Student: Which surface does this minibinder cover on its target, a co-chaperone DjlA N-terminal domain-containing protein from Bradymonadales?

The target sequence is MPIFQMIANKLTERRFGKLTQEQNEALIETLVATKVIDGKIMPEEERELVEAIGMLKWQGAFEADTFVQNAVAGARSLEPTPAVLAELFGALGARLGDDWLREEAYYLSSLVALSDQEVHEDERVLLQQMVQSFGISAEKQSLIIRKITREEAF

The 86-residue starting binder is MIEKAKKVFSELIEALENAKSFAEKVKAQEEYTEKMIKLIKDEGENFTIEDFLELSDEEIDFVPPENPLYYAMFVFKVIKFLKERQ

Predicted structure:
Amino acid sequence: MPIFQMIANKLTERRFGKLTQEQNEALIETLVATKVIDGKIMPEEERELVEAIGMLKWQGAFEADTFVQNAVAGARSLEPTPAVLAELFGALGARLGDDWLREEAYYLSSLVALSDQEVHEDERVLLQQMVQSFGISAEKQSLIIRKITREEAF
Amino acid sequence: MIEKAKKVFSELIEALENAKSFAEKVKAQEEYTEKMIKLIKDEGENFTIEDFLELSDEEIDFVPPENPLYYAMFVFKVIKFLKERQ
């Protein structure tokens, strides 16, 4: 299953329908940063991401497709140093606000990173910084990895 | 077979910890994926996905927090092999 179709299915959970627009935007920006950090987002993947946004209660000033285009452009402009990523994820973590949503953002971002079956150094650095900036404990990180691997098995 | 599989996990984790570059970490993940799959093919006829997941769940506690993605990729690829074998 294409990664953003899988993410769309996960976003059907009721708690994602209660996010603020600020939280919606931060969640999508987090996933876009992860997807774009070491490569391209393909046109089909952009379309699927726009469709996944349809599972959220989207109330932004821009249509979902315009928002995604702007988020992709912003992500491409980033220099992926630890300092730049710390500032980015510090701001995104604050906008996500809730611990559960920060944890879900990390979980979904990890699925994005694993989807191409190759680990890139920029992805590793990005996810390491995300965990630190979102305040995700080593124990929660291990629980999330167990969830991902068990979901793949079944 | 369980003890041999656990040794593969331990060796992977040690290799990831001792790796000094991105390339060495990628190489370790790839080499130990192949080693685990070969072990399963050679001696693991009765080694199940649940057997593997129980080891995976235990061994992740020894993975340094900065490197869980390489561990996860190893686990992910072996699970895909075990699913195709079923």

Tutor: It covers the target's C-terminal helices and the loop from Gln117 to His120. That surface mixes nonpolar residues, including Leu114, Val119, Ile145 and Ala153, with charged ones such as Arg124, Arg146, Arg150 and Glu152. The binder meets it mainly through helices 3 and 4. All structures and binding effects here are predicted by computation, not measured.

Student: Each design is compared with the incumbent, the best so far. How does I49V, in binder helix 3, compare with the start?

Tutor: It ranks about the same and is not kept. Ile49 only grazes the target's Ala153, and valine similarly brushes Glu152. The binder's Ile60 also stops packing against target Arg146, without apparent cost.

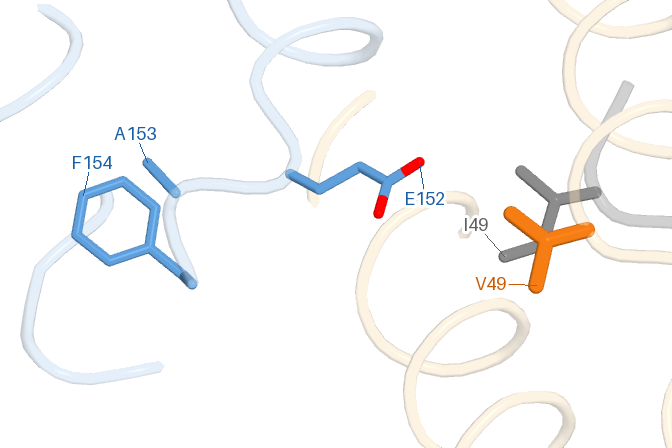
I49V near target Glu152, Ala153 and Phe154, with the old side chain gray, the new one orange and target residues blue. Here and below, any dashes link polar atoms that lie close in one sampled model; the text follows the consensus of the predictions, so the two can differ.

Student: What about L53K in helix 3 together with M73W in helix 4?

Tutor: Predicted affinity is far lower. Leu53 rests against the target's Arg150, Ala153 and Phe154, while Met73 covers Leu114 and the loop from Gln117 to Val119. The variant cannot be placed reliably. A charge in a nonpolar contact or a bulky ring against the loop could be responsible, but the pair does not separate them.

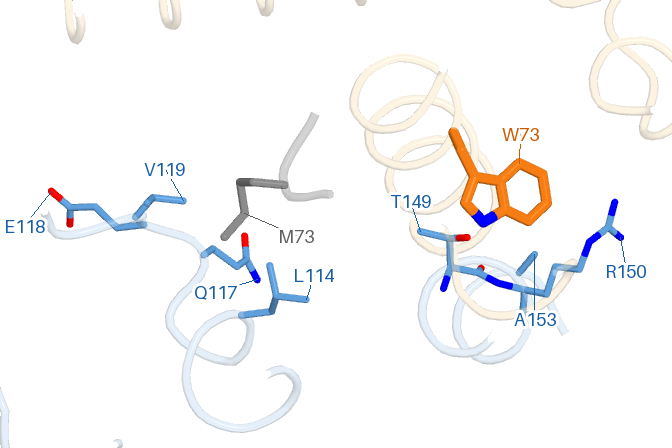
M73W, overlaid on the incumbent's pose, with target Leu114, Gln117, Glu118 and Val119.

Student: How do K80N and K83W, late in helix 4, fare?

Tutor: That design ranks lower. Lys80 lightly touches the target's Gln117 and Glu152, while Lys83 hydrogen-bonds to the Glu152 backbone and lies against Ala153. Neither replacement holds a steady contact, and binder Ile79 loses its packing on Glu152. Together, the mutations seem to loosen this end of the helix.

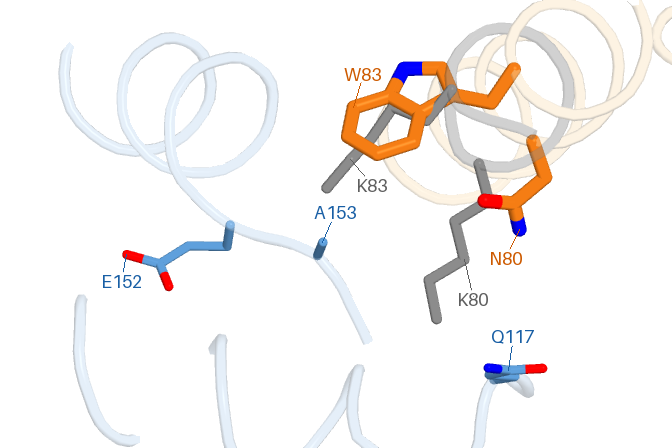
K80N and K83W with target Gln117, Glu152 and Ala153.

Student: What does D57Q do in helix 3?

Tutor: It is expected to reduce affinity. Asp57 forms a salt bridge with target Arg150, besides packing and a backbone hydrogen bond with Arg146. Glutamine adds hydrogen bonds to Arg146 and Thr149 but gives up the bridge. Binder Glu50 also loses its bridge to Arg150, and binder Glu66 its backbone bond to Arg124. Neutral hydrogen bonds apparently cannot replace negative charge beside these arginines.

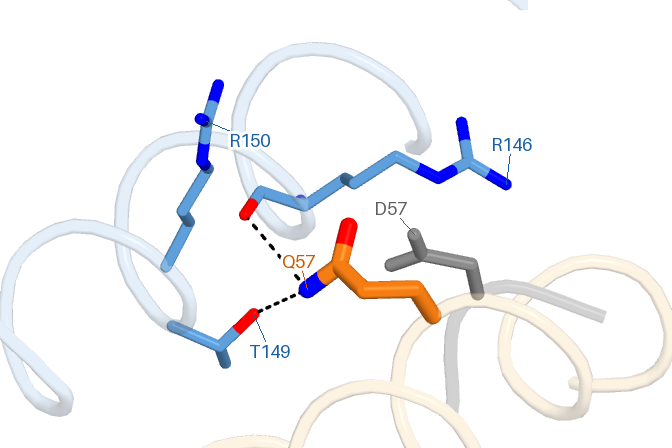
D57Q with target Arg146, Thr149 and Arg150.

Student: And M73L by itself?

Tutor: It is a far poorer predicted binder than the start. No dependable pose shows what replaces methionine's packing on target Leu114 and the loop. Leucine is similarly nonpolar, so the difficulty may be shape: it forks at the gamma carbon, where methionine is slender and flexible.

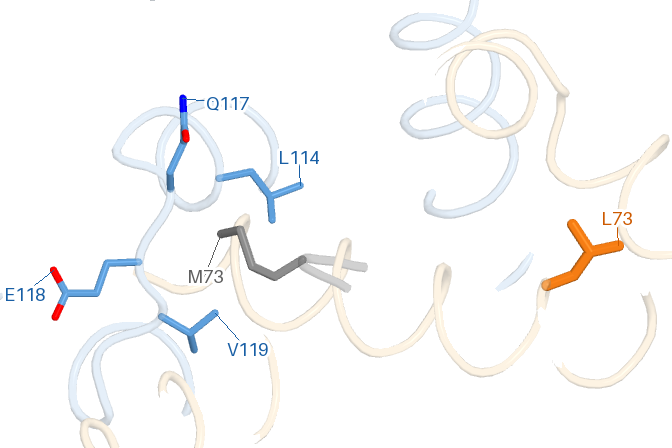
M73L, overlaid on the incumbent's pose, with target Leu114 and Gln117 through Val119.

Student: What happens with M73V?

Tutor: This design ranks higher and becomes the incumbent. Valine no longer reaches target Leu114 but still packs on Gln117, Glu118 and Val119. The binder's Phe22, Leu69 and Phe76 gain contacts with Val119, Arg124 and Gln117, respectively, and its Lys25 no longer sits near the like-charged Arg124. A compact side chain may let the surrounding surfaces settle together in a way leucine does not.

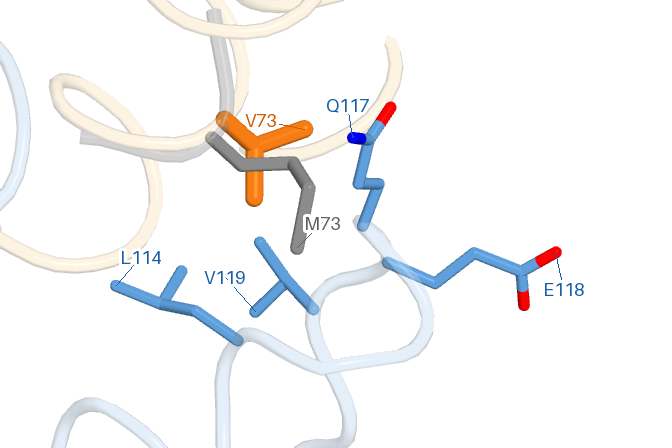
M73V with target Leu114, Gln117, Glu118 and Val119.

Student: With Val73 carried forward, how does L53V do?

Tutor: It ranks far lower. Leucine lies against target Arg150, Ala153 and Phe154, whereas the valine design has no trustworthy pose. Valine may be too short to fill this patch, and it generally favors helices less than leucine does.

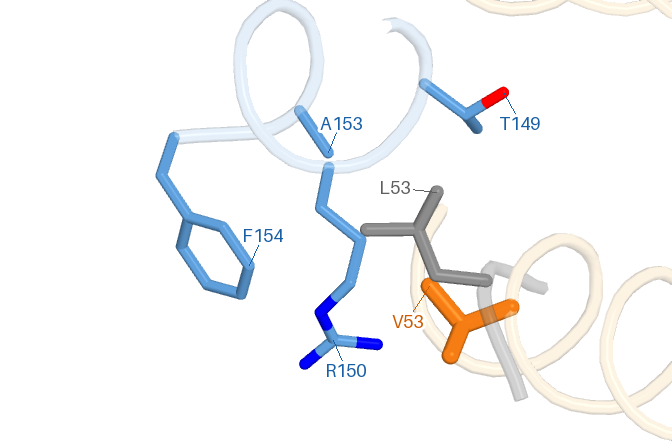
L53V with target Thr149, Arg150, Ala153 and Phe154.

Student: What about I79V in helix 4?

Tutor: Predicted affinity is much lower. In the incumbent, Ile79 packs against target Ala153; with valine, the binder's placement becomes uncertain. Alanine offers little side chain to meet, so its partner may need isoleucine's extra reach.

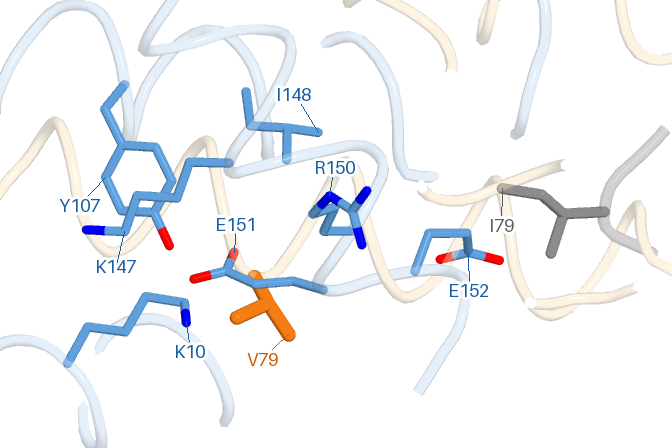
I79V, overlaid on the incumbent's pose, with target residues including Ile148, Arg150 and Glu152.

Student: Does K77R, in the same helix, change anything?

Tutor: It is expected to reduce affinity sharply. Lys77 only skims target Gln117, and the arginine variant has no convincing bound arrangement. The charge is preserved, and that slight contact does not explain so large an effect.

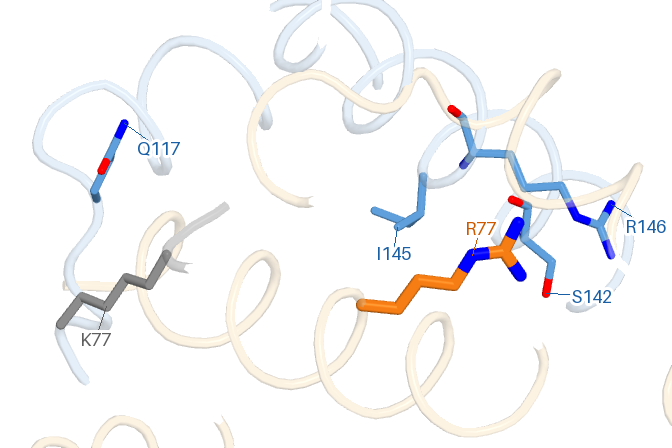
K77R, overlaid on the incumbent's pose, with target Gln117, Ser142, Ile145 and Arg146.

Student: And E66N, near the beginning of helix 4?

Tutor: That is a much poorer predicted binder, again without a reliable pose. The incumbent's Glu66 makes only glancing contact with target Arg124 and Gln128. Removing an acid near arginine might matter, but the contacts leave the size of the drop unexplained.

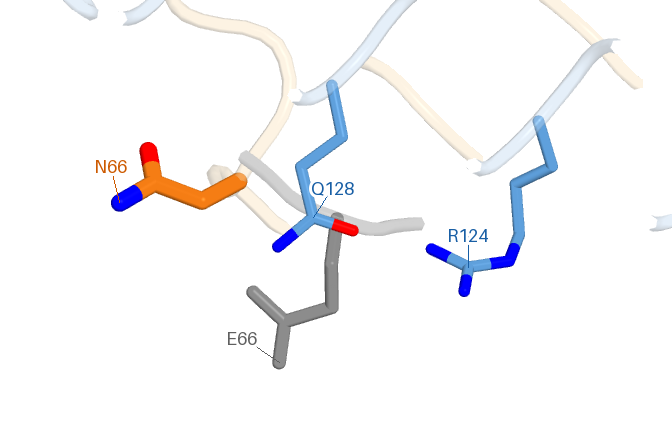
E66N, overlaid on the incumbent's pose, with target Arg124 and Gln128.

Student: How does E54D in helix 3 fare alongside F76L in helix 4?

Tutor: The pair is expected to enhance affinity, and both join Val73 in the incumbent. Glu54 hardly meets target Arg150, whereas the shorter Asp54 forms a salt bridge with it. Leu76 retains phenylalanine's packing on Leu114, Thr149 and Glu152, though here not on Gln117 or Ile148.

Elsewhere, binder Leu53, Ala72 and Lys77 gain packing on Thr149, Ile145 and Gln117, respectively, while binder Pro65 loses a backbone bond to Gln141 and Pro68 leaves Ile145. The new bridge, a closer fit around the smaller leucine, or both could help, so neither mutation gets sole credit.

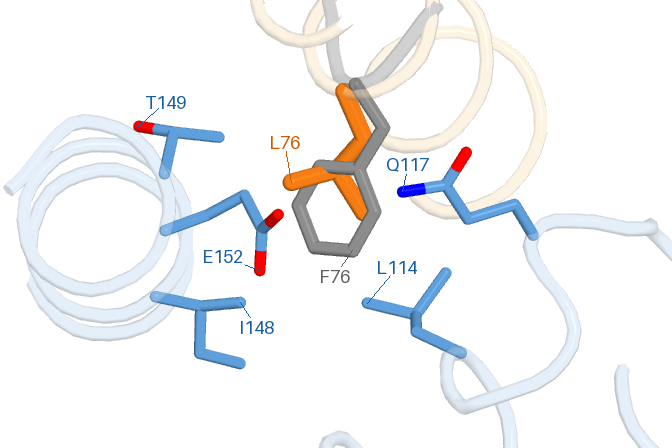
F76L with target Leu114, Gln117, Ile148, Thr149 and Glu152.

Student: Back at position 57, what does D57E do?

Tutor: Predicted affinity is essentially unchanged, so aspartate stays. Glutamate preserves the salt bridge to target Arg150 and the contacts with Arg146, although binder Lys83 slips off Ala153. Taken with the glutamine result, this suggests charge matters more than length here.

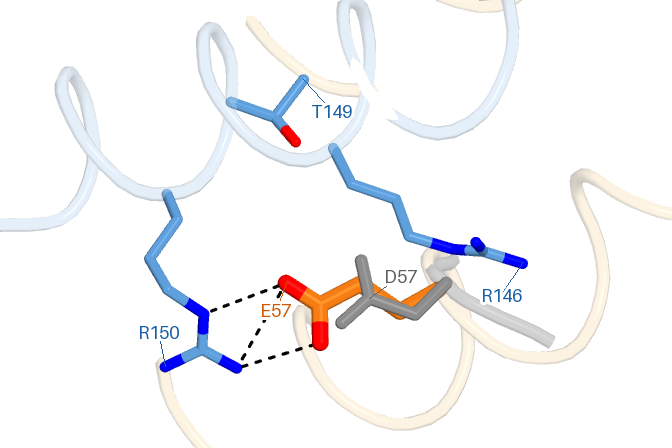
D57E with target Arg146, Thr149 and Arg150.

Student: What about E50R in helix 3 combined with K83Y?

Tutor: The design ranks far lower, and its pose shifts. Glu50's salt bridge with target Arg150 gives way to arginine packing on Phe154. Tyr83 has no lasting contact to replace lysine's bond to the Glu152 backbone, and binder Ile79 loses Glu152 too. Charge repulsion and a lost anchor are both plausible causes, but their shares are unknown.

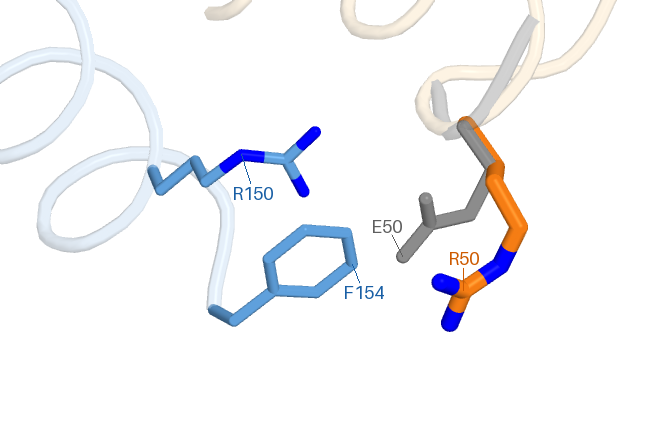
E50R with target Arg150 and Phe154.

Student: How does L55I, also in helix 3, compare?

Tutor: It ranks roughly level with the incumbent and is not adopted. Neither leucine nor isoleucine has a steady contact with the target, which probably explains why the swap matters so little.

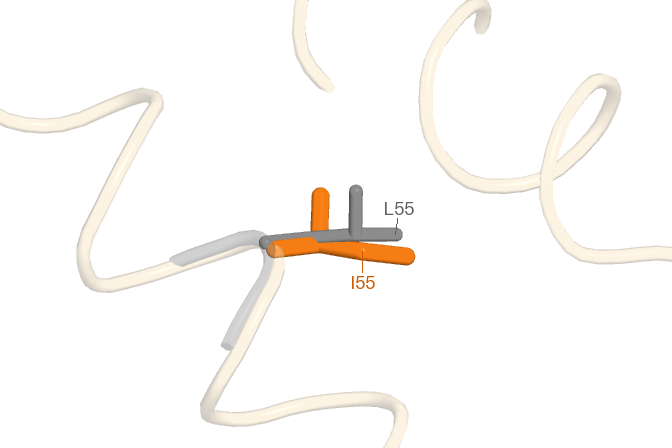
L55I, with no target residue close enough to be drawn.

Student: What happens with P68L, early in helix 4?

Tutor: Predicted affinity is higher, and Leu68 enters the incumbent. Proline just brushes target Gln141, while leucine packs against it, and binder Pro65 gains packing on Ala138. The longer side chain probably fills space along this target helix. Even a polar residue like glutamine has methylene groups that offer a nonpolar surface.

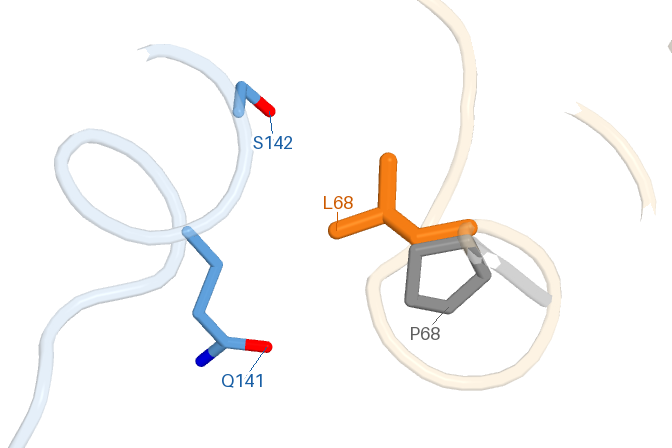
P68L with target Gln141 and Ser142.

Student: And Y70V, a little further along?

Tutor: The ranking hardly moves, so tyrosine remains. Tyr70 packs on target Val119 and Arg124 and hydrogen-bonds to that arginine, whereas valine only grazes Val119. Binder Val73 loses Glu118, but binder Phe22 gains packing on Arg124, which may compensate.

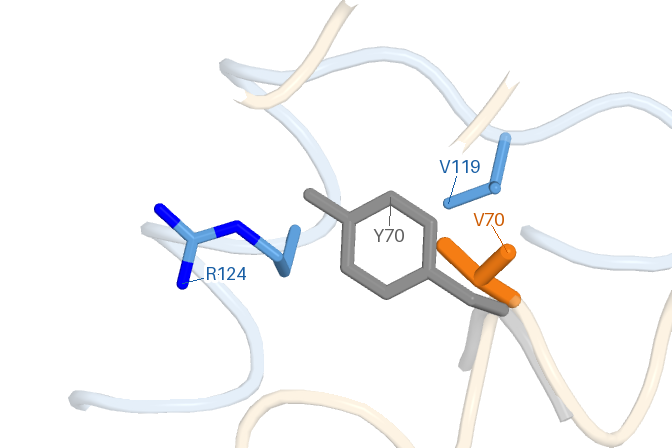
Y70V with target Val119 and Arg124.

Student: What does Y70W do there?

Tutor: It is a comparable predicted binder, and the incumbent stands. Tryptophan keeps the packing on target Val119 and Arg124 without the hydrogen bond. Both replacements lack that bond, suggesting that it contributes little overall.

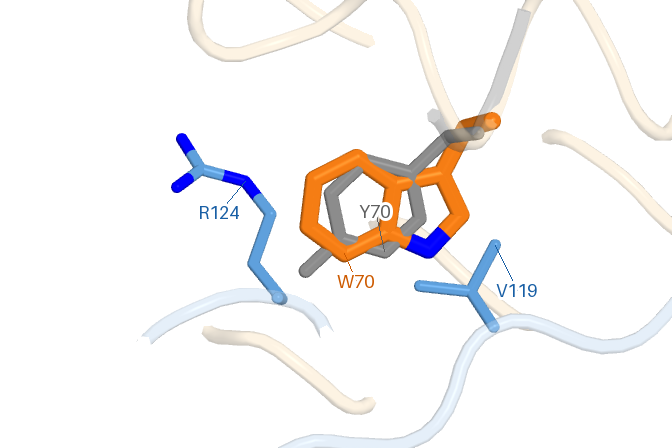
Y70W with target Val119 and Arg124.

Student: Which design is best overall?

Tutor: The one carrying E54D, P68L, M73V and F76L. It ranks far higher than the start, and its interface is predicted with confidence.

Its sequence is MIEKAKKVFSELIEALENAKSFAEKVKAQEEYTEKMIKLIKDEGENFTIEDFLDLSDEEIDFVPPENLLYYAVFVLKVIKFLKERQ

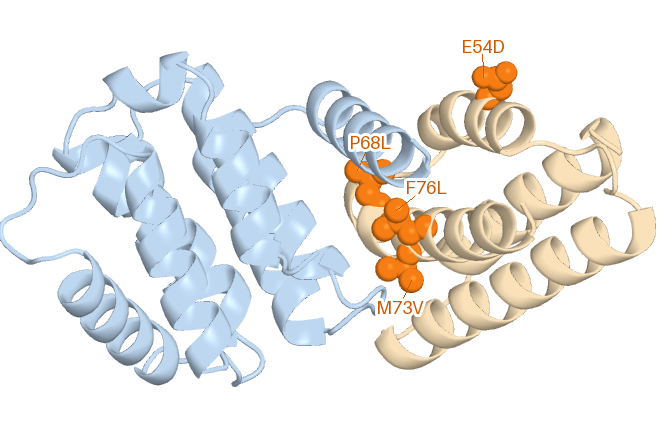
The whole final complex, with the target pale blue, the binder pale orange and side chains that differ from the start as orange spheres.

Student: What does this target want from a binder?

Tutor: The predictions favor an acidic face on helix 3, with Glu50, Asp54 and Asp57 pairing with target Arg150, and Asp61 with Arg146. Either acid serves at position 57. They also favor closely fitted nonpolar side chains: Leu53 and Ile79 against the target's C-terminal end, Leu68 against Gln141, and compact Val73 against the loop. Leu76 lies on target Leu114 and Thr149, though it is assessed only alongside Asp54, and Lys83 holds Glu152. The binder's Phe22, Ile60 and Leu69 add packing that no mutation tests, while positions 49, 55 and 70 tolerate the replacements tried.

The predictions disfavor neutralizing binder position 57, shortening 53 or 79 to valine, and placing leucine at 73. They also argue against Asn66 and Arg77, for unclear reasons, and against the paired mutations that put positive charge at 50 or 53, or an aromatic ring at 73 or 83.